Engineer: A loop leucine on our target, an Ig-like domain of human obscurin-like protein 1, has three light-chain residues of the antibody Fv gathered around it. Numbering runs sequentially along each chain.

Target: PERIVHPAARSLDLHFGAPGRVELRCEVAPAGSQVRWYKDGLEVEASDALQLGAEGPTRTLTLPHAQPEDAGEYVCETRHEAITFNVILAEPPVQ

Starting Fv: VH: QVQLVQSGAEVKKPGASVKVSCKASGYSFTTGLMHWVRQAPGQGLEWMGRIRPNSGSTKYAPRLQDRVTMTRDTSTSTVYMELSSLRSEDTAVYYCARSDFFEKKLDYWGQGTTVTVSS VL: DVVMTQSPLSLPVTLGQPASISCKSSQSLVGRFSSKALNWFQQRPGQSPRRLIYEISNRSSGVPDRFSGSGSGTDFTLKISRVEAEDVGVYYCMQIVQTPYTFGQGTRLEIK

Here is the predicted structure of the unmutated complex.
């Protein structure tokens, strides 16, 4: 079975300031397991605005300059498991 | 062999609630999304919302948002759709459906559940 | 909401002849991280719908190769190269670029 071994949680909330860098990271086992990445139920396409990485067991999705509209539900999915990253626009600091 | 089996037909009075179940088998229940789609008699398809079984996360169509609740029970591989404050225009066949996110060629639909709202 | 408009709404076809169904969206279906957010569905009489085409042009499992999808942006087409009796039913396009996901009105295909 192809598994997501880290993080152990199946759903995580991540807050970001826009514009800003967002990186979603998980580890798979076996290390060569293929993953697919989704935003709001639709498989993402790599571009200058969204980078996909795979090194060893590590799988990453990076938004180098995330914008407010990039908030949403991101999912990394193997054949058998999924992990959800809820990417949430942070409130500006009170100043 | 993948199956989505829905609960049986329901007859309800206006103002009541209905809860339809969709039991999944033959695949990894915690991957992908489960959608609910309804179809009034002689009409087209209307997307109601979806739930992600691994997290329980939901999104609903705005015009139903105040009346619909979707939940899941991972121990029984079952999703539920509850629609409250029923009206006659809620009379429809209700379907659960999913696509396999990893093997995108695969698509599955429940058999449909007829809900009739009449006085 | 994204409005999906299909034409024709009624499509009588002679067995063995081609059929073509148009679907137009009220806004581009090209998103920030996706470009192919358009699916096609078939509903045979008395049956649940099934997906025929995902991501504009890819056939779902078990869908015959006489079905093909094409298009981009706001204009999309489903083609059946040679209509068979089992193709009778209603065909829907559906956008998934943003919630709420929306279907076209449907195109009823009939054998004349």
């Amino acid at each position: 079975p192809e598994r997501i071994v880290h993080p152990a949680a199946r759903s995580l909330d991540l807050h970001f300031g826009a514009p800003g860098r967002v990186e979603l990271r998980c580890e798979v086992a076996p290390a060569g397991s293929q993953v697919r990445w989704y935003k709001d139920g639709l498989e993402v396409e790599a571009s200058d605005a969204l980078q996909l990485g795979a090194e060893g067991p590590t799988r990453t999705l990076t938004l180098p300059h995330a914008q407010p509209e990039d908030a949403g539900e991101y999912v990394c999915e193997t054949r058998h498991e999924a992990i959800t990253f809820n990417v949430i626009l942070a409130e500006p600091p009170v100043q | 062999q993948v199956q989505l089996v829905q609960s049986g037909a329901e007859v309800k009075k206006p103002g009541a609630s209905v809860k339809v179940s969709c039991k999944a088998s033959g695949y990894s229940f915690t991957t992908g999304l489960m959608h609910w789609v309804r179809q009034a008699p002689g009409q087209g398809l209307e997307w109601m919302g979806r739930i992600r079984p691994n997290s329980g996360s939901t999104k609903y169509a705005p015009r139903l948002q105040d009346r619909v609740t979707m939940t899941r029970d991972t121990s029984t591989s079952t999703v539920y759709m509850e629609l409250s404050s029923l009206r006659s225009e809620d009379t429809a066949v209700y379907y659960c459906a999913r696509s396999d996110f990893f093997e995108k060629k695969l698509d599955y639909w429940g058999q449909g559940t007829t809900v009739t709202v009449s006085s | 909401d994204v409005v999906m408009t299909q034409s024709p709404l009624s499509l009588p076809v002679t067995l063995g002849q081609p059929a073509s169904i148009s679907c137009k969206s009220s806004q581009s279906l090209v998103g920030r991280f996706s470009s192919k957010a358009l699916n096609w569905f078939q509903q045979r009489p008395g049956q649940s719908p099934r997906r025929l085409i995902y991501e504009i042009s890819n056939r779902s499992s078990g869908v015959p190769d006489r079905f093909s999808g094409s298009g981009s942006g706001t204009d999309f087409t489903l083609k059946i190269s040679r209509v068979e009796a089992e193709d009778v039913g209603v065909y829907y396009c559906m956008q998934i670029v943003q919630t709420p996901y929306t279907f076209g009105q449907g195109t009823r295909l009939e054998i004349k």

Analyst: The structures and binding effects are all computed, not measured, and may be mistaken.

Engineer: Quick check on heavy-chain Arg52→Leu in CDR-H2: gain, loss, or wash?

Analyst: A predicted wash. Arginine forms a salt bridge with target Glu73 and rests against Val75, while leucine only grazes them. Heavy-chain Arg50 also pairs with that glutamate, which may cushion the loss. The start remains the parent sequence.

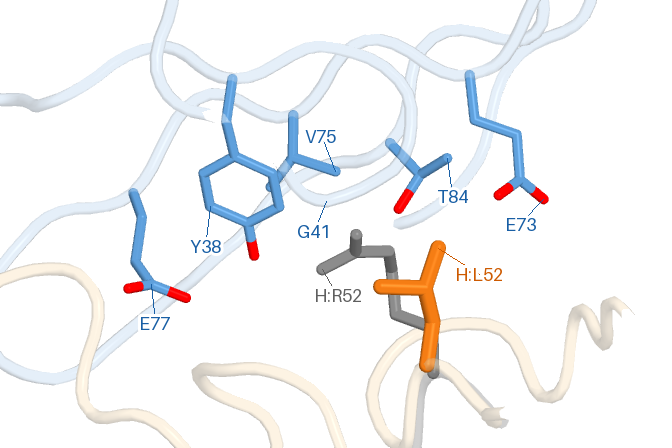
Heavy-chain Arg52→Leu, with the old side chain gray, the new one orange, and target residues including Glu73 and Val75 blue. Only one of the repeated predictions is pictured each time, with dashes for its possible hydrogen bonds; a bond that most other predictions lack is treated as absent in the text.

Engineer: What is the expected outcome of light-chain Ser34→Gly in CDR-L1?

Analyst: Much weaker predicted binding. Serine lies against target Leu42, that loop leucine. Glycine gives up the contact, barely reaches target Glu45, and may loosen the antibody loop.

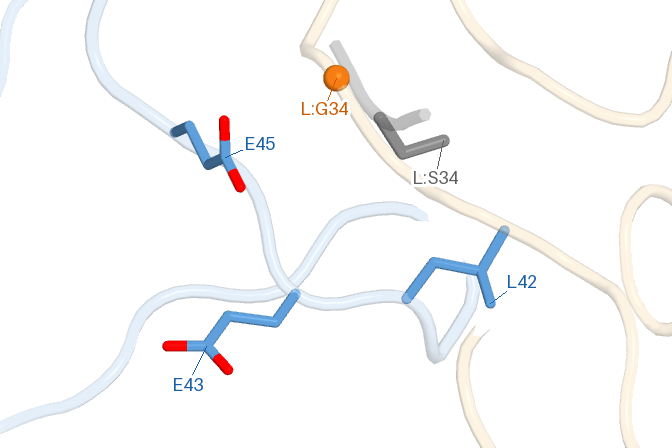
Light-chain Ser34→Gly near target Leu42, Glu43 and Glu45.

Engineer: How does light-chain Ile96→Met in CDR-L3 alter recognition?

Analyst: Modelled recognition worsens. Isoleucine packs against target Leu42, which methionine only brushes. The stiffer, branched side chain probably fits better there.

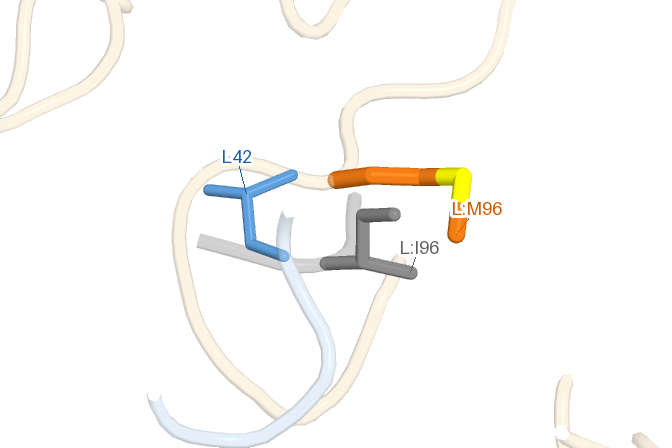
Light-chain Ile96→Met beside target Leu42.

Engineer: Claim: heavy-chain Ser55→Asp in CDR-H2 beats the parent sequence. Agree or disagree?

Analyst: Agree, it is predicted to bind slightly better. Serine has no stable partner, whereas aspartate hydrogen-bonds to target Ser11. Heavy-chain Arg52 also gains a hydrogen bond to target Thr84, and heavy-chain Lys59 a salt bridge to target Asp40. The mutation is kept.

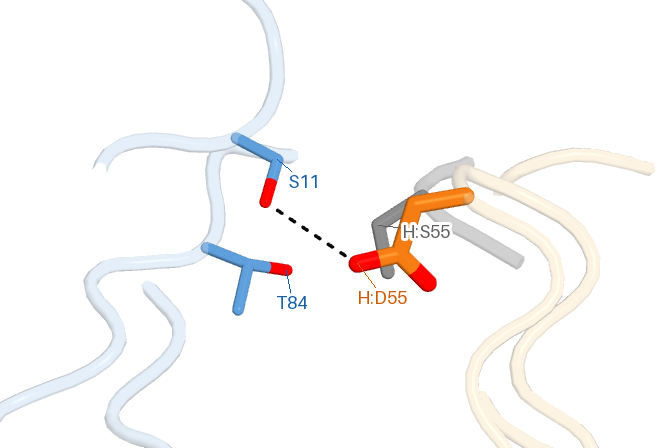
Heavy-chain Ser55→Asp with target Ser11 and Thr84.

Engineer: What's the verdict on light-chain Ser35→Asn in CDR-L1?

Analyst: Probably unfavorable, with weaker binding expected. Serine hydrogen-bonds to target Glu45 through both backbone and hydroxyl. Asparagine keeps neither bond, perhaps because it is too long for that arrangement.

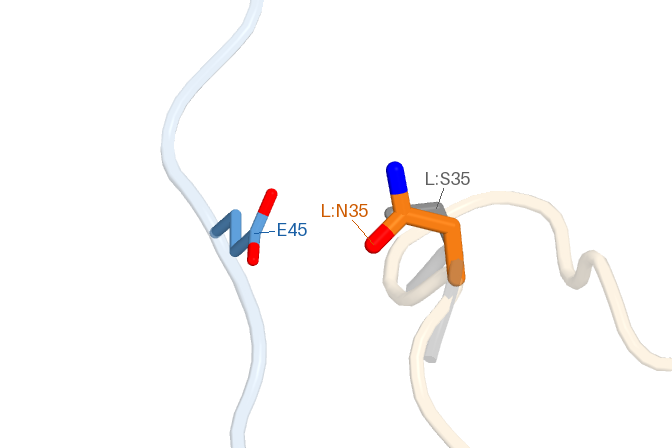
Light-chain Ser35→Asn beside target Glu45.

Engineer: Is heavy-chain Thr30→Leu in CDR-H1 an upgrade?

Analyst: No, it is predicted to be a sideways move. Either residue merely skims target Ala82, so the larger hydrophobic side chain seems to find little to grip. The parent sequence stands.

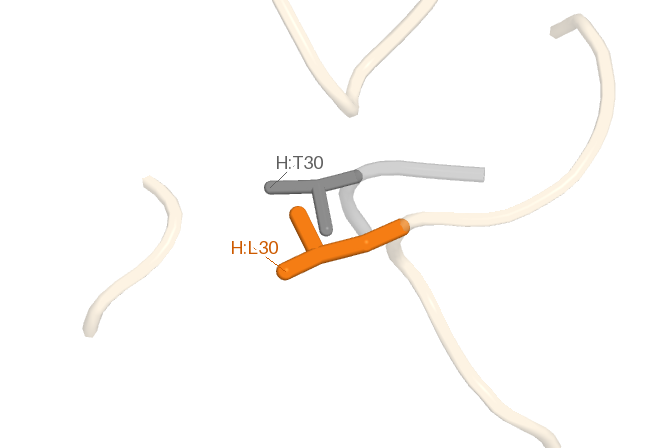
Heavy-chain Thr30→Leu, with no target residue close enough to draw.

Engineer: Heavy-chain Lys104→Leu in CDR-H3: gain, loss, or wash?

Analyst: A large predicted loss. Lysine forms a salt bridge with target Glu43, despite lying against the target's positive Arg36. Leucine still touches that arginine but loses the bridge, suggesting the attraction outweighs the repulsion.

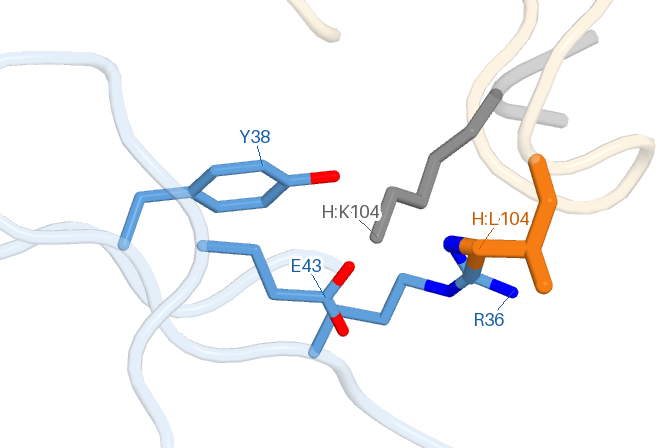
Heavy-chain Lys104→Leu among target Arg36, Tyr38 and Glu43.

Engineer: What should we expect from heavy-chain Gly32→Tyr in CDR-H1?

Analyst: Sharply diminished binding, by prediction. The glycine backbone hydrogen-bonds to target Glu77. Tyrosine makes no lasting contact and the antibody shifts on the target, probably because the ring has no room.

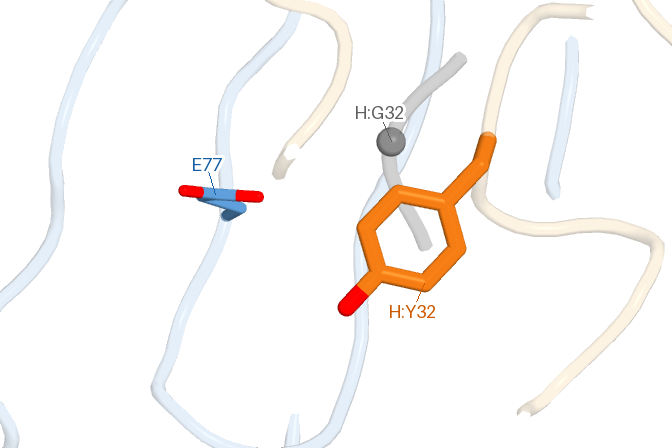
Heavy-chain Gly32→Tyr near target Glu77.

Engineer: How does light-chain Tyr101→Lys in CDR-L3 affect recognition?

Analyst: It worsens in the model. Tyrosine hydrogen-bonds to the backbone of target Asp40, while lysine finds no steady partner. A complementary charge apparently cannot replace a well-placed hydroxyl.

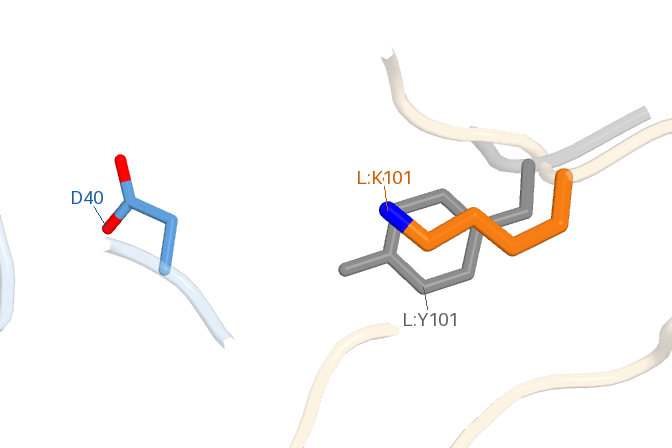
Light-chain Tyr101→Lys near target Asp40.

Engineer: Claim: heavy-chain Thr30→Leu together with light-chain Val97→Leu in CDR-L3 beats the parent sequence. Agree or disagree?

Analyst: Agree, predicted binding improves, and both carry forward. Before and after, the heavy-chain position hardly touches target Ala82 and the light-chain position hardly touches target Leu42, so contacts don't explain the gain. Thr30→Leu alone is neutral, which points to Val97→Leu or the combination.

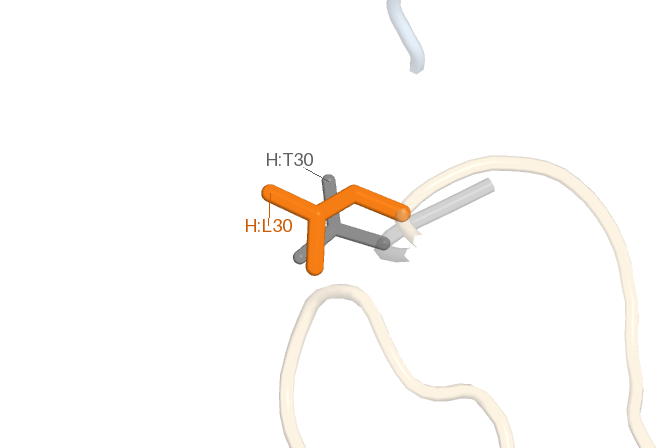
Heavy-chain Thr30→Leu, with no target residue near enough to show.

Engineer: What's the verdict on light-chain Glu55→Arg in CDR-L2 with light-chain Ile96→Tyr?

Analyst: Strongly unfavorable for computed binding. Arginine trades a like-charge approach to target Glu43 for a salt bridge with Glu45, and tyrosine keeps the packing against target Leu42. That looks attractive locally, but heavy-chain Ser28 and Thr31 lose packing against target His80, Glu77 and Glu81. Neither mutation can be blamed alone.

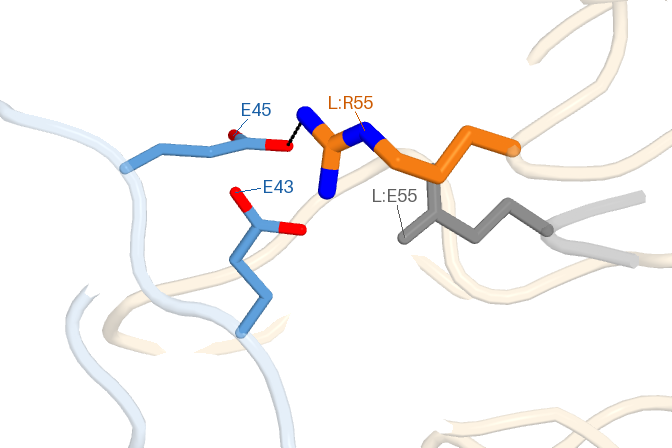
Light-chain Glu55→Arg with target Glu43 and Glu45.

Engineer: Is heavy-chain Thr31→Tyr in CDR-H1 an upgrade?

Analyst: No, a large predicted downgrade. Threonine sits against target Glu77 and Glu81, tyrosine against Glu81 and Ala82. Neighboring heavy-chain Gly32 loses its bond to target Glu77, so the extra bulk may displace the loop.

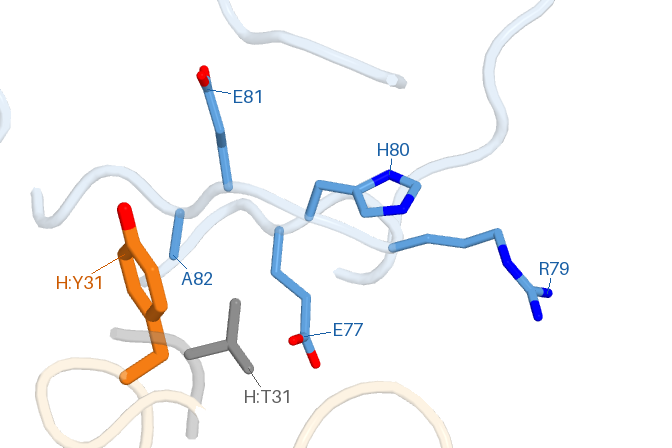
Heavy-chain Thr31→Tyr among target residues including Glu77, Glu81 and Ala82.

Engineer: Quick check on heavy-chain Lys104→Tyr: gain, loss, or wash?

Analyst: A large loss in the model. Tyrosine hydrogen-bonds to target Glu43 but cannot form lysine's salt bridge. Taken with the leucine trial, this suggests the positive charge matters.

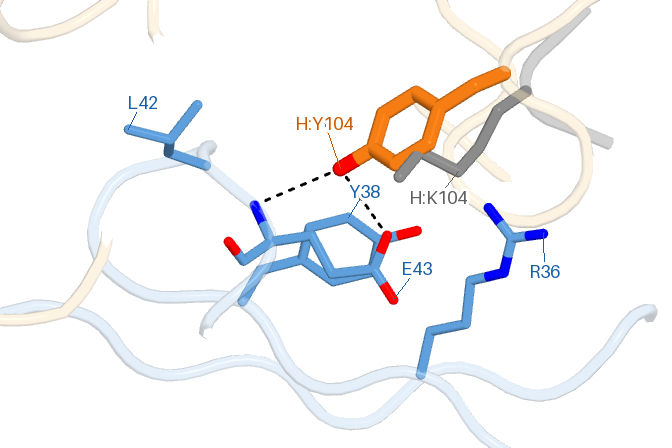
Heavy-chain Lys104→Tyr with target Arg36, Tyr38, Leu42 and Glu43.

Engineer: What is the expected outcome of heavy-chain Arg50→His in CDR-H2?

Analyst: Far weaker predicted binding. The shorter, mostly neutral histidine loses the salt bridge to target Glu73. Heavy-chain Asp55 also ends up near that glutamate, possibly adding repulsion.

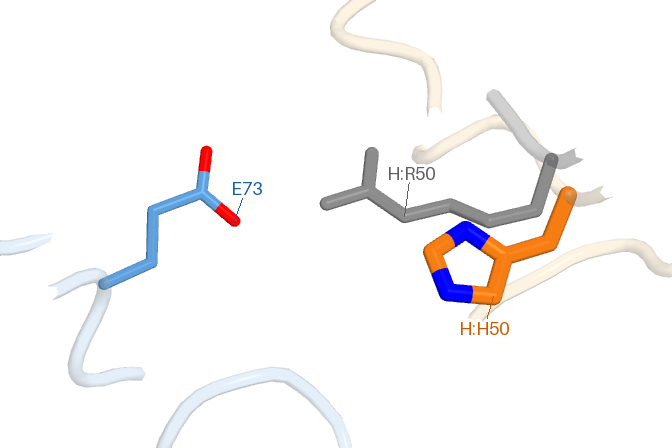
Heavy-chain Arg50→His near target Glu73.

Engineer: How does heavy-chain Leu33→Gln in CDR-H1 change recognition?

Analyst: Computed recognition worsens. Both residues only graze target Gly41, so direct contacts don't explain it. The effect may be indirect, since heavy-chain Arg52 and Phe101 lose hydrogen bonds to target Thr84 and Tyr38, respectively.

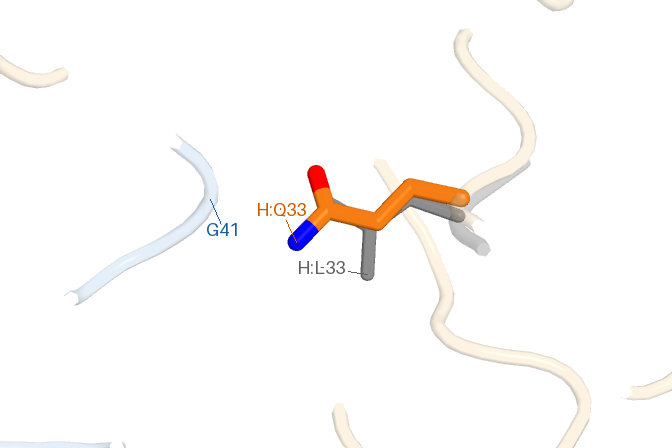
Heavy-chain Leu33→Gln beside target Gly41.

Engineer: Claim: heavy-chain Arg52→Leu plus light-chain Ser35→Ala beats the parent sequence. Agree or disagree?

Analyst: Disagree; predicted binding is probably worse. Leucine touches target Glu73 but loses the salt bridge and the bond to target Thr84. Alanine loses both bonds to target Glu45. The single-mutation trials make the serine the likelier cause, though this pair doesn't isolate it.

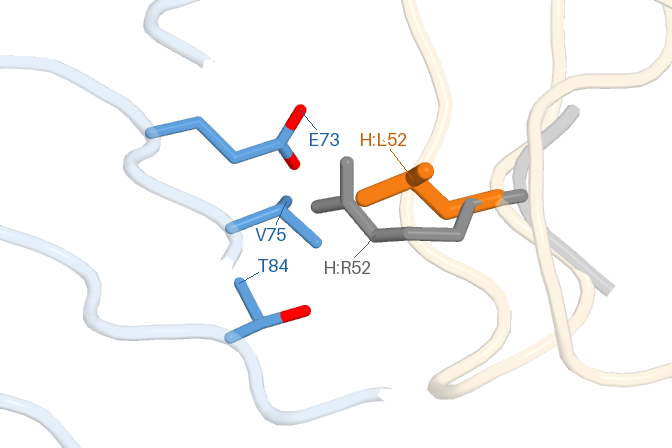
Heavy-chain Arg52→Leu with target Glu73, Val75 and Thr84.

Engineer: What's the verdict on heavy-chain Ser99→Gln in CDR-H3?

Analyst: Favorable: slightly stronger predicted binding. Serine has no consistent contact, while the longer glutamine hydrogen-bonds to the backbone of target Gly41. Heavy-chain Asn54 and Asp55 also gain bonds to target Arg10 and Thr84, respectively. The mutation joins the parent sequence.

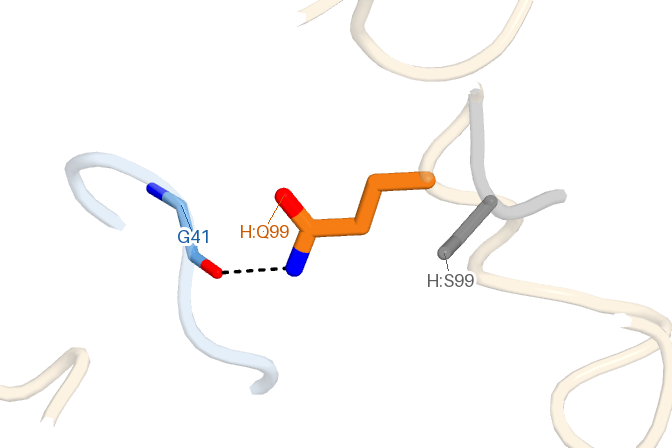
Heavy-chain Ser99→Gln beside target Gly41.

Engineer: Is heavy-chain Arg50→Asn an upgrade?

Analyst: No, a sideways move in the model. Asparagine loses the salt bridge to target Glu73, as histidine does, but here heavy-chain Lys59 takes it over. That may explain the milder outcome, although the parent sequence also differs. Arginine stays.

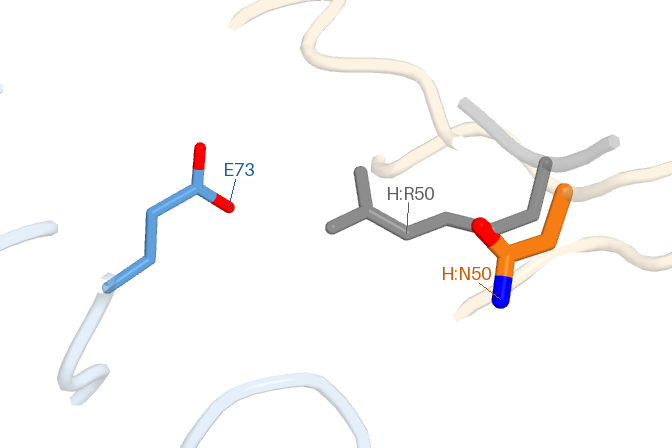
Heavy-chain Arg50→Asn near target Glu73.

Engineer: Which design ranks highest overall?

Analyst: The one with heavy-chain Thr30→Leu, Ser55→Asp and Ser99→Gln, plus light-chain Val97→Leu. It is predicted to bind far better than the start, with a confidently modelled interface.

Final Fv: VH: QVQLVQSGAEVKKPGASVKVSCKASGYSFLTGLMHWVRQAPGQGLEWMGRIRPNDGSTKYAPRLQDRVTMTRDTSTSTVYMELSSLRSEDTAVYYCARQDFFEKKLDYWGQGTTVTVSS VL: DVVMTQSPLSLPVTLGQPASISCKSSQSLVGRFSSKALNWFQQRPGQSPRRLIYEISNRSSGVPDRFSGSGSGTDFTLKISRVEAEDVGVYYCMQILQTPYTFGQGTRLEIK

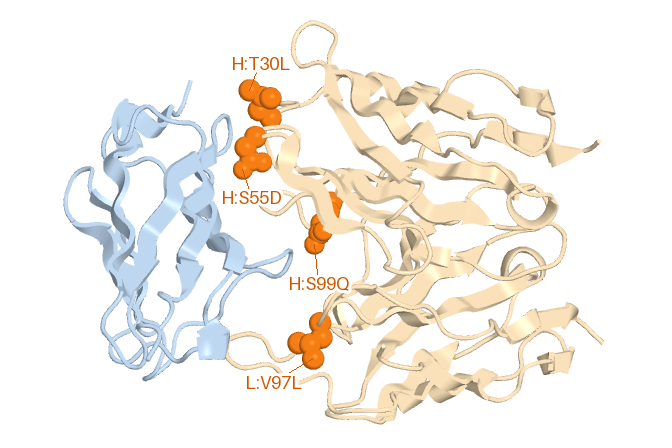
The final complex, with the target pale blue, the binder pale orange, and side chains that differ from the start as orange spheres.

Engineer: What does this target want from a binder?

Analyst: The predictions favor well-placed partners for its charged residues: heavy-chain Lys104 for target Glu43, and positive CDR-H2 side chains for target Glu73, with some freedom over which supplies the charge. Light-chain Ser35 probably suits target Glu45. Around target Leu42, they favor light-chain Ser34 and branched Ile96, with light-chain Tyr101 and heavy-chain Gln99 long enough to hydrogen-bond to the nearby target backbone. Heavy-chain Asp55 adds a modest polar contribution.

Two aromatic rings make broad contacts, though no trial tests them: heavy-chain Phe102 near target Arg36 and Arg79, and light-chain Phe33 among target Val44, Leu50 and Leu63. Also untested are the salt bridges from heavy-chain Glu103 to target Arg79 and from light-chain Arg32 to target Asp70.

The predictions disfavor bulky rings at heavy-chain 31 and 32, glutamine at heavy-chain 33, histidine at heavy-chain 50, uncharged replacements at heavy-chain 104, and glycine at light-chain 34.